# Minibinder interface with a phage tail assembly chaperone

The target is a phage tail assembly chaperone from Pseudomonadaceae.

Target sequence: MRKEDFYTKPNADKGVKMPLMQADGSQSEHWLMVRGIDSDAFRKTKFEGARAMRDLPANASDWDRAEARDESVMNSLVALVADWSFEEPCTPEAVREFLSNAPLIADAVDSVAADRSRFFGIASEPSSSTPKQS

Starting binder sequence: SFTLAEKAKRRSQNRIMLRIFLEYLEEALDEVKGKDKELFSKISDFYDEVKEAKDKLDKTSYEEYDEGDEAKFNKVEEGFYDIKSLFDDFLQ

In silico complex, binder last:
């Protein structure tokens, strides 16, 4: 076992393949490449999210607060999707639309990204521990 | 009561938002450490409360998510804005 086997950042930057599950629980042909929380892309949104929360005015309504929260959630999730198997270009706008309409997939993206065990130097294969998506 | 679709959406959004709160509080703790002992203690105690709430949701399936979980999140969110106000004052 080498010291690099303990590194998570290189694979977090590249992402890991997360298979998309169908409603019946079976695996589809589609996948997302999900970055880890140690990635540069995610760390950037973390810092930007902190500033956005700091900038929320003291007199913000409950609706304004809820909208800011929804935006912060979605910005962080969009940063975690590096690529996908769909034919459409994997743009931030397309990812946002997809995840906003697929909350179980959005939750799975966050769960995969937060699980550092998936990003160690040798772990690159899809796992039976893929979060429930349906 | 919540429909299954509402449970999935609410649990997902709230669980992710608790992560965002934890990240904010970690940055706040780093900034306050060694500078304001009382504020550091308040943020640290609240961090533990948020962590407990997130750990609960991490173990709760979306089918099991209920009004009690929603009420707990709303309380934590209210506390977060109280902490944010104190931290904003610290940064002045």

Nothing here is measured: all structures and binding outcomes are computed predictions.

## Binder positions 81 and 12

Due to Y81T, the predicted interaction is severely undermined. Binder Y81, on helix 3, rests against target M53, L56 and R65, whereas threonine only grazes R65. On helix 1, binder R19 also loses its hydrogen bond to target S76, and binder I20 its contact with target S72. A short, branched side chain probably cannot span the surface that the ring covers. The starting design is kept.

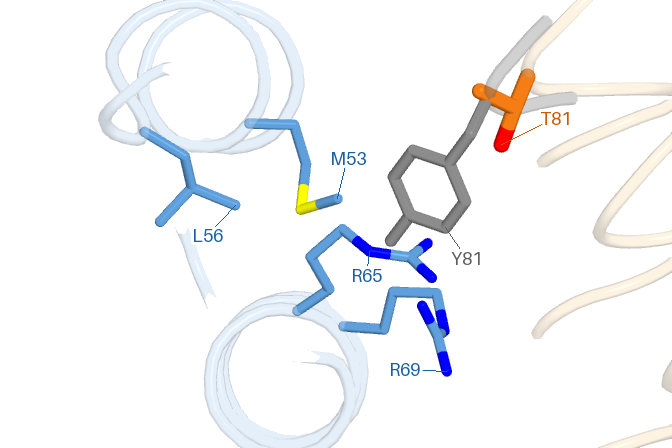
Y81T beside target M53, L56, R65 and R69, with the old side chain in gray, the new one in orange and target residues in blue. Here and below, any dashes link polar atoms that lie close in one sampled model; the discussion ignores those that don't recur across predictions.

If S12H is introduced, the predicted verdict for binding is a large improvement. Binder S12, on helix 1, hydrogen-bonds to the backbone of target P103 and touches target D107. Histidine trades that bond for broader packing against target L77, P103, A106, D107 and D110. Nearby, binder R11 gains a hydrogen bond to target S111, while binder R15 loses its bonds to target D107 and S111. The ring seems to fill space that serine leaves open, and S12H is carried forward.

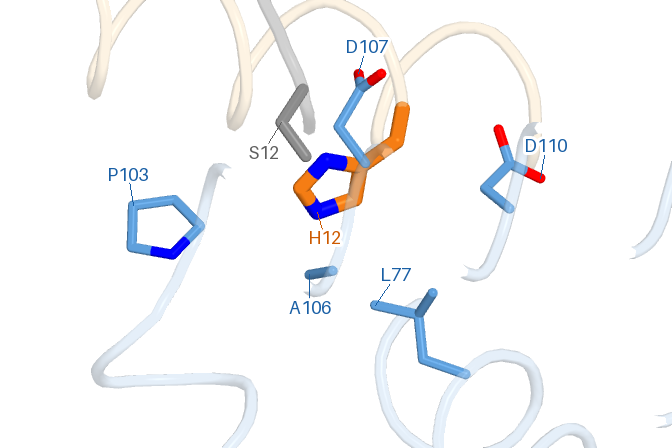
S12H among target L77, P103, A106, D107 and D110.

Checked in silico, the combination of H12S, D69S and Y81F looks like a major downgrade. Binder position 12 returns to its narrower contact with target P103 and D107, and the binder shifts on the target. On helix 3, position 69 has no steady contact in either form, while F81 keeps the tyrosine's contacts with target L56 and R65 and adds M53. Undoing the histidine is the likeliest cause, though this variant does not separate the swaps. None is kept.

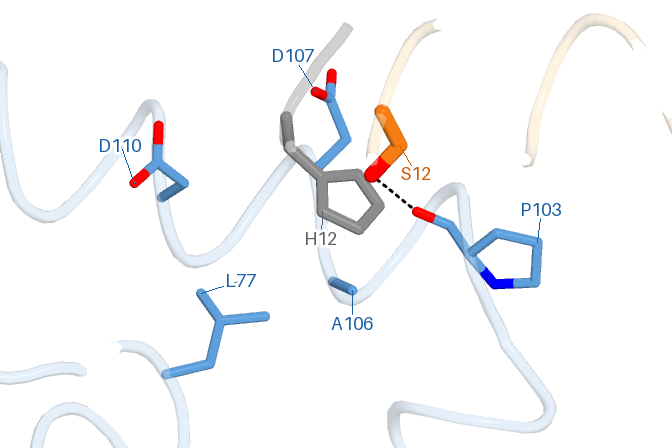
H12S with target L77, P103, A106, D107 and D110.

## Around target L56 and R69

For K84L, the predicted outcome is a large loss of affinity. In the best design so far, binder K84 on helix 3 lies against target L56 and hydrogen-bonds to the backbone of target M53 and L56. With leucine, the binder cannot be placed reliably, so there are no new contacts to read. Leucine has no amine to offer backbone carbonyls, which may account for the loss. K84 stays.

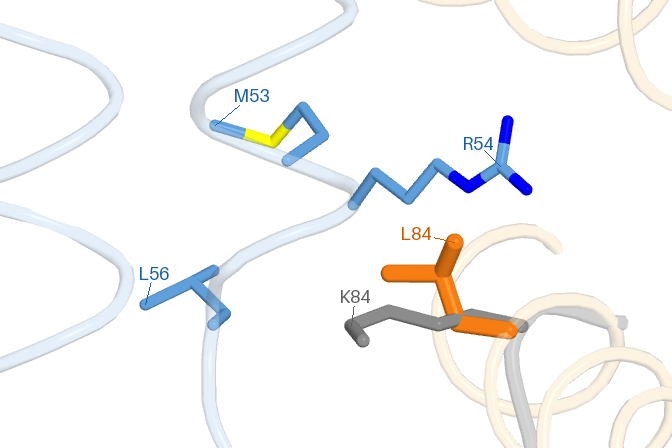
K84L overlaid on the earlier design's pose, near target M53, R54 and L56.

Against the best design so far, the variant with Q13R, K37P and Y81F wins on predicted affinity. Binder Q13, on helix 1, touches target V73; arginine keeps that contact and also lies along target R69, despite their like charges. Binder position 37, on helix 2, has no lasting contact before or after. F81 meets target L56 and R65 as tyrosine does, suggesting that the hydroxyl is dispensable. No single swap can take the credit, and all three are carried forward alongside S12H.

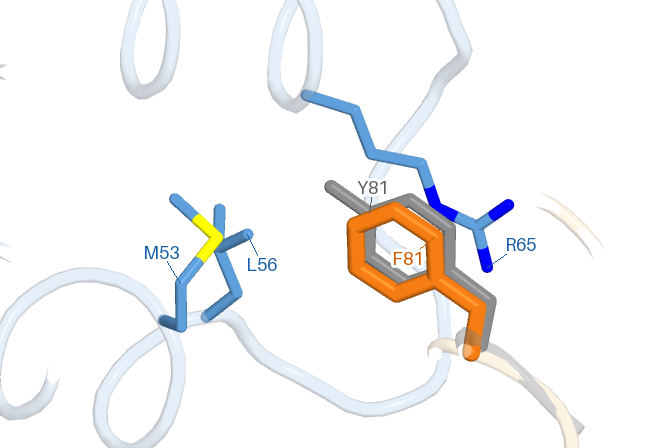
Y81F beside target M53, L56 and R65.

## Helix 1 and its neighbors

Applied to the best design so far, F21G, E23M and E27D together strongly disfavor modelled binding. All three sit on binder helix 1. Beforehand, E23 packs against target K46 and A50, F21 brushes target M53, and E27 lightly touches target F47 and A50. The variant yields no trustworthy bound arrangement. Glycine may destabilize the helix, and methionine removes a negative charge beside a target lysine, but these effects cannot be separated. The swaps are dropped.

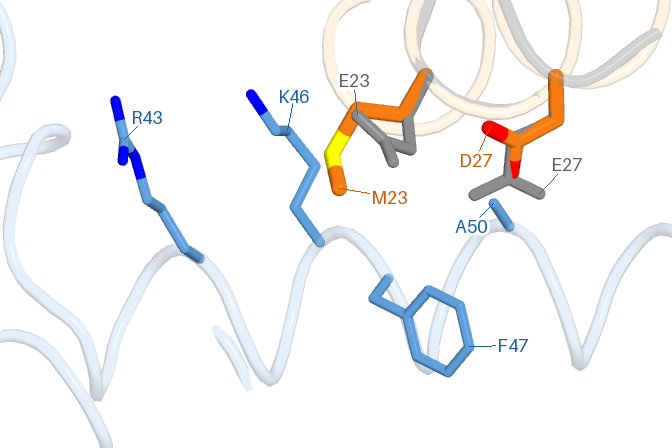
E23M and E27D overlaid on the earlier design's pose, with target R43, K46, F47 and A50.

Due to R11H, F21V and F87W, the computed interaction is greatly weakened. Before the swaps, binder R11 forms a salt bridge with target D107 and a hydrogen bond with target S111. Binder F21 just reaches target M53, and binder F87, on helix 3, leans on target R54. The variant's placement is too uncertain to describe. Shorter, mostly neutral histidine is probably a poor substitute for arginine here, though the other swaps may also contribute. None is retained.

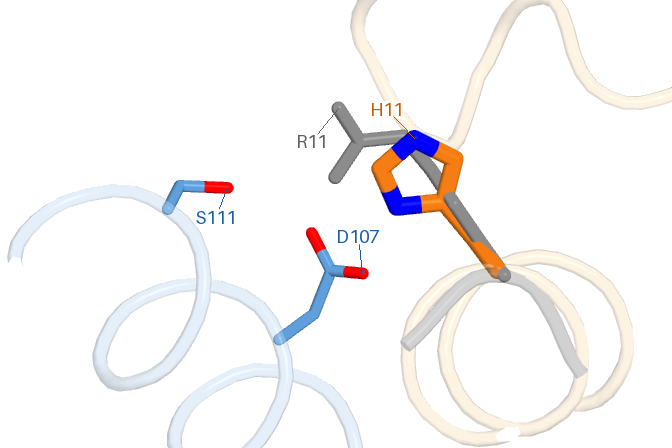
R11H superposed on the earlier design's pose, near target D107 and S111.

If Y24E is introduced, the expected result is severely impaired binding. Binder Y24, on helix 1, covers target A50, M53 and R54, and no dependable complex emerges with glutamate. An acid could in principle pair with target R54, but this patch appears to favor a broad ring over its nonpolar atoms. Y24 stays.

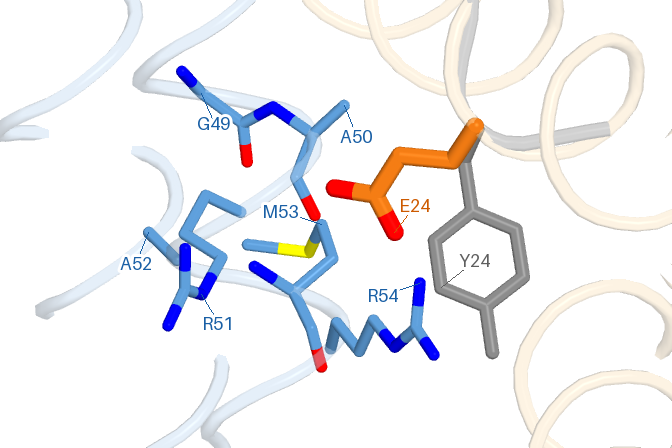
Y24E overlaid on the earlier design's pose, alongside target G49, A50, R51, A52, M53 and R54.

## Helices 2 and 3

Checked in silico, F40Y looks like a wash. Binder position 40 lies on helix 2, where neither ring makes steady contact with the target. The added hydroxyl presumably has nothing to act on at the interface, and the best design so far keeps F40.

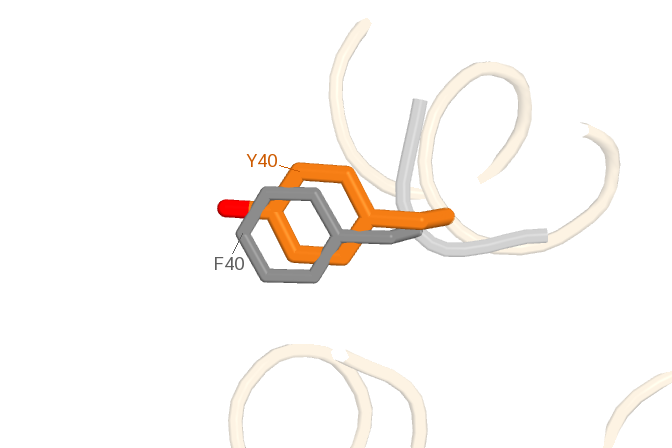
F40Y, with no target residue near enough to be drawn.

For F81E, the prediction is a steep loss of affinity. Binder F81 sits against target L56 and R65, while the glutamate variant has no convincing placement. The chance of a salt bridge with target R65 apparently does not make up for the missing ring. Together with the threonine result, this suggests that the position needs a large hydrophobic surface. F81 stays.

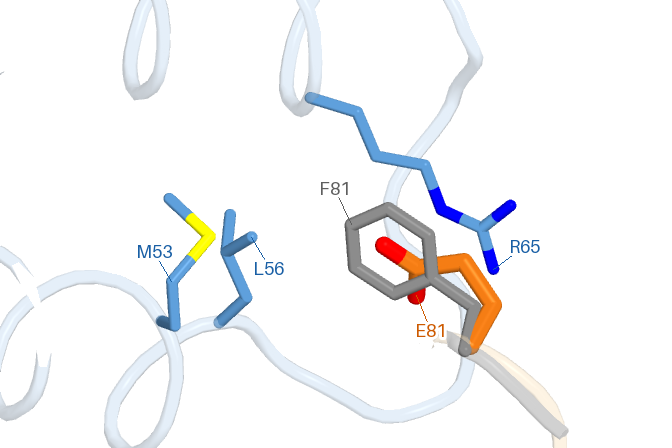
F81E superposed on the earlier design's pose, beside target M53, L56 and R65.

## Hydrogen bonds at target D107 and L56

Against the best design so far, the H12T variant roughly ties on predicted affinity. Binder H12 contacts target L77, P103, A106, D107 and D110, with backbone-mediated hydrogen bonding to D107. Threonine still touches L77 and D110 and hydrogen-bonds to D107, while binder I16 gains contact with target S76. A ring therefore seems unnecessary: threonine's methyl group may supply packing that serine lacks. H12 is retained.

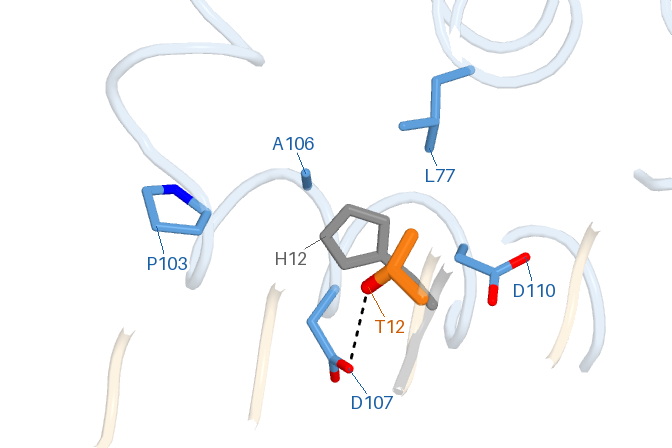
H12T among target L77, P103, A106, D107 and D110.

Applied to the best design so far, K84R heavily disfavors predicted binding. Binder K84 touches target L56 and donates a hydrogen bond to its backbone; with arginine, the complex cannot be modelled with confidence. Since both leucine and arginine fare badly, neither nonpolar bulk nor positive charge seems sufficient. Lysine's reach and compact amine may fit where a wide guanidinium group does not. K84 stays.

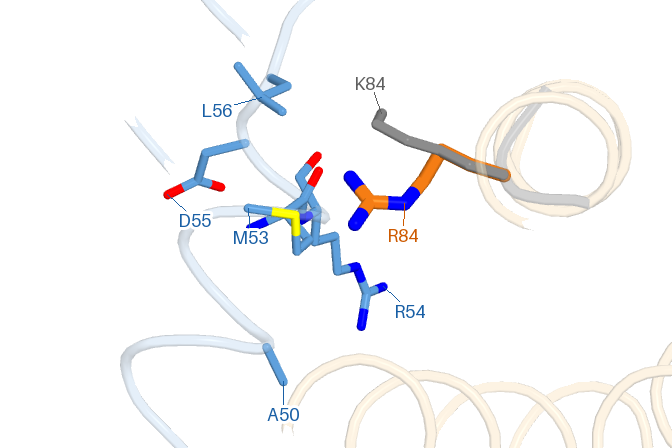
K84R overlaid on the earlier design's pose, with target A50, M53, R54, D55 and L56.

## The target-facing side of helix 1

Due to R19I, the predicted interaction is reinforced. Binder R19 lies against target F42 and forms a salt bridge with target D110. Isoleucine gives up the bridge, keeps F42 and adds contact with target K46. Meanwhile, binder R11 picks up a salt bridge to target D110, and binder A8 gains contact with target D107. A compact hydrophobic side chain plausibly suits the target's phenyl ring and lysine stem, while the acid still has binder partners. R19I is carried forward.

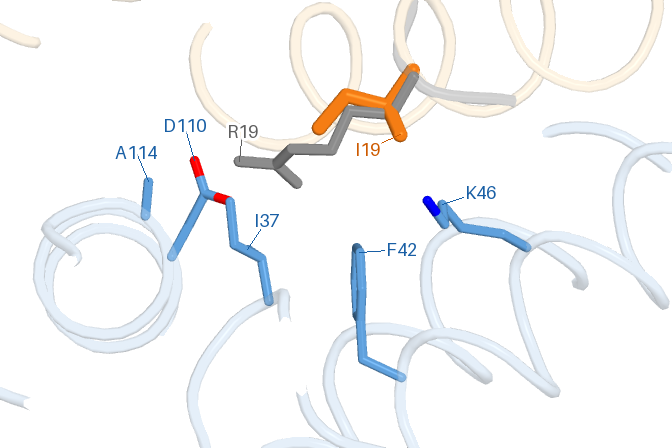
R19I with target I37, F42, K46, D110 and A114.

If A8K, R11H and M17Q are introduced, the computed verdict for binding is a large impairment. Binder A8 fits against target L104 and D107, whereas lysine only skims D107. H11 keeps none of the arginine's bonds to target D107, D110 and S111. Binder M17 spans target M53, R69 and V73, but glutamine holds only R69. Both charge pairing and nonpolar packing diminish, so the blame cannot be assigned to one swap. All three are discarded.

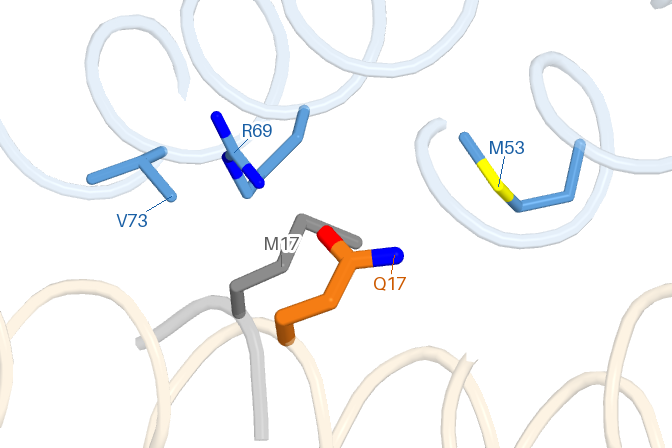
M17Q near target M53, R69 and V73.

Checked in silico, the variant with R11A, E23D and E27K looks like a sharp downgrade. Alanine removes the bonds from binder position 11 to target D107, D110 and S111. Nearby, binder A8 loses contact with target L104 and D107, and binder H12 with target L77. Farther along, binder D23 keeps target K46 and A50 and adds F47, and binder K27 meets F47 more fully than glutamate does. The lost contacts cluster around R11A, which makes it the main suspect without isolating it. None of the swaps is kept.

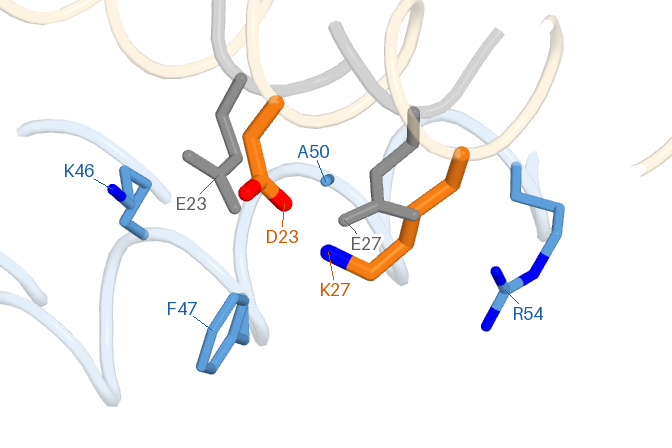
E23D and E27K beside target K46, F47, A50 and R54.

## Helix 3 opposite target R69

For E77K, the predicted outcome is essentially no change in affinity. Binder E77 forms a salt bridge with target R69, while lysine makes no persistent target contact. The bridge apparently contributes little, as often happens when water competes for a charge pair. E77 stays.

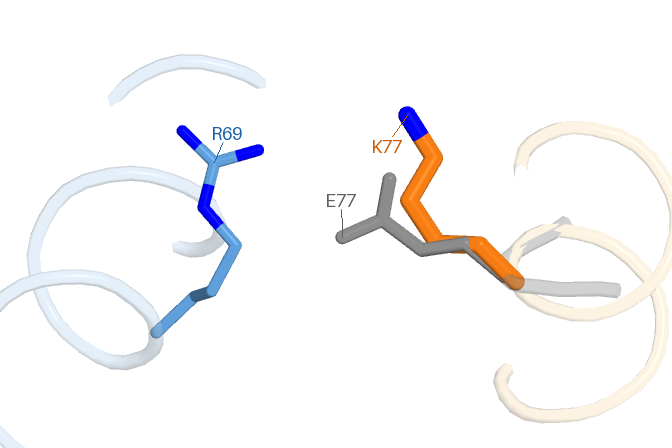
E77K opposite target R69.

## The whole interface

The best design overall carries S12H, Q13R, R19I, K37P and Y81F. It is predicted to bind far better than the starting design, and its interface is modelled with confidence.

Final binder sequence: SFTLAEKAKRRHRNRIMLIIFLEYLEEALDEVKGKDPELFSKISDFYDEVKEAKDKLDKTSYEEYDEGDEAKFNKVEEGFFDIKSLFDDFLQ

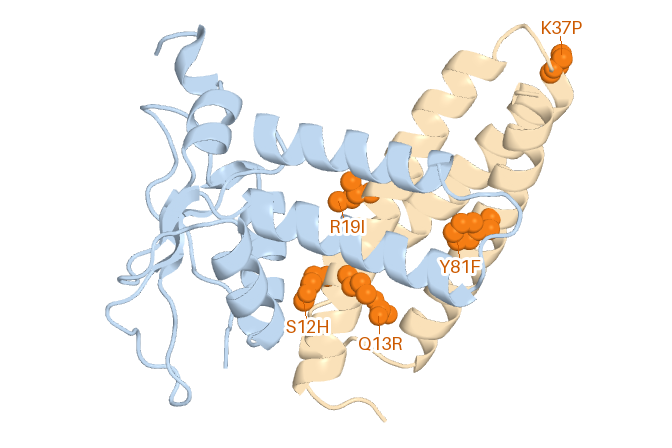
The final complex, with the target in pale blue, the binder in pale orange and side chains that differ from the start as orange spheres.

The predictions favor a binder that engages this target through helices 1 and 3. On helix 1, they favor histidine or threonine at position 12, reaching target L77 and D110, and isoleucine over arginine at 19, against target F42 and K46. Tyrosine suits position 24, over target A50, M53 and R54. Arginine at 11, paired with target D107 and D110, also appears valuable, although it is only ever replaced alongside other swaps. The same caution applies to small A8 and hydrophobic M17.

On helix 3, the predictions favor an aromatic ring at 81, against target L56 and R65, and lysine at 84, bonded to the backbone of target L56. Binder position 77 tolerates a charge reversal, and position 40 on helix 2 tolerates tyrosine. The predictions argue against serine at 12, glutamate at 24 or 81, threonine at 81, and leucine or arginine at 84. In particular, they do not support trading a well-packed ring for an acid simply because a target arginine is nearby.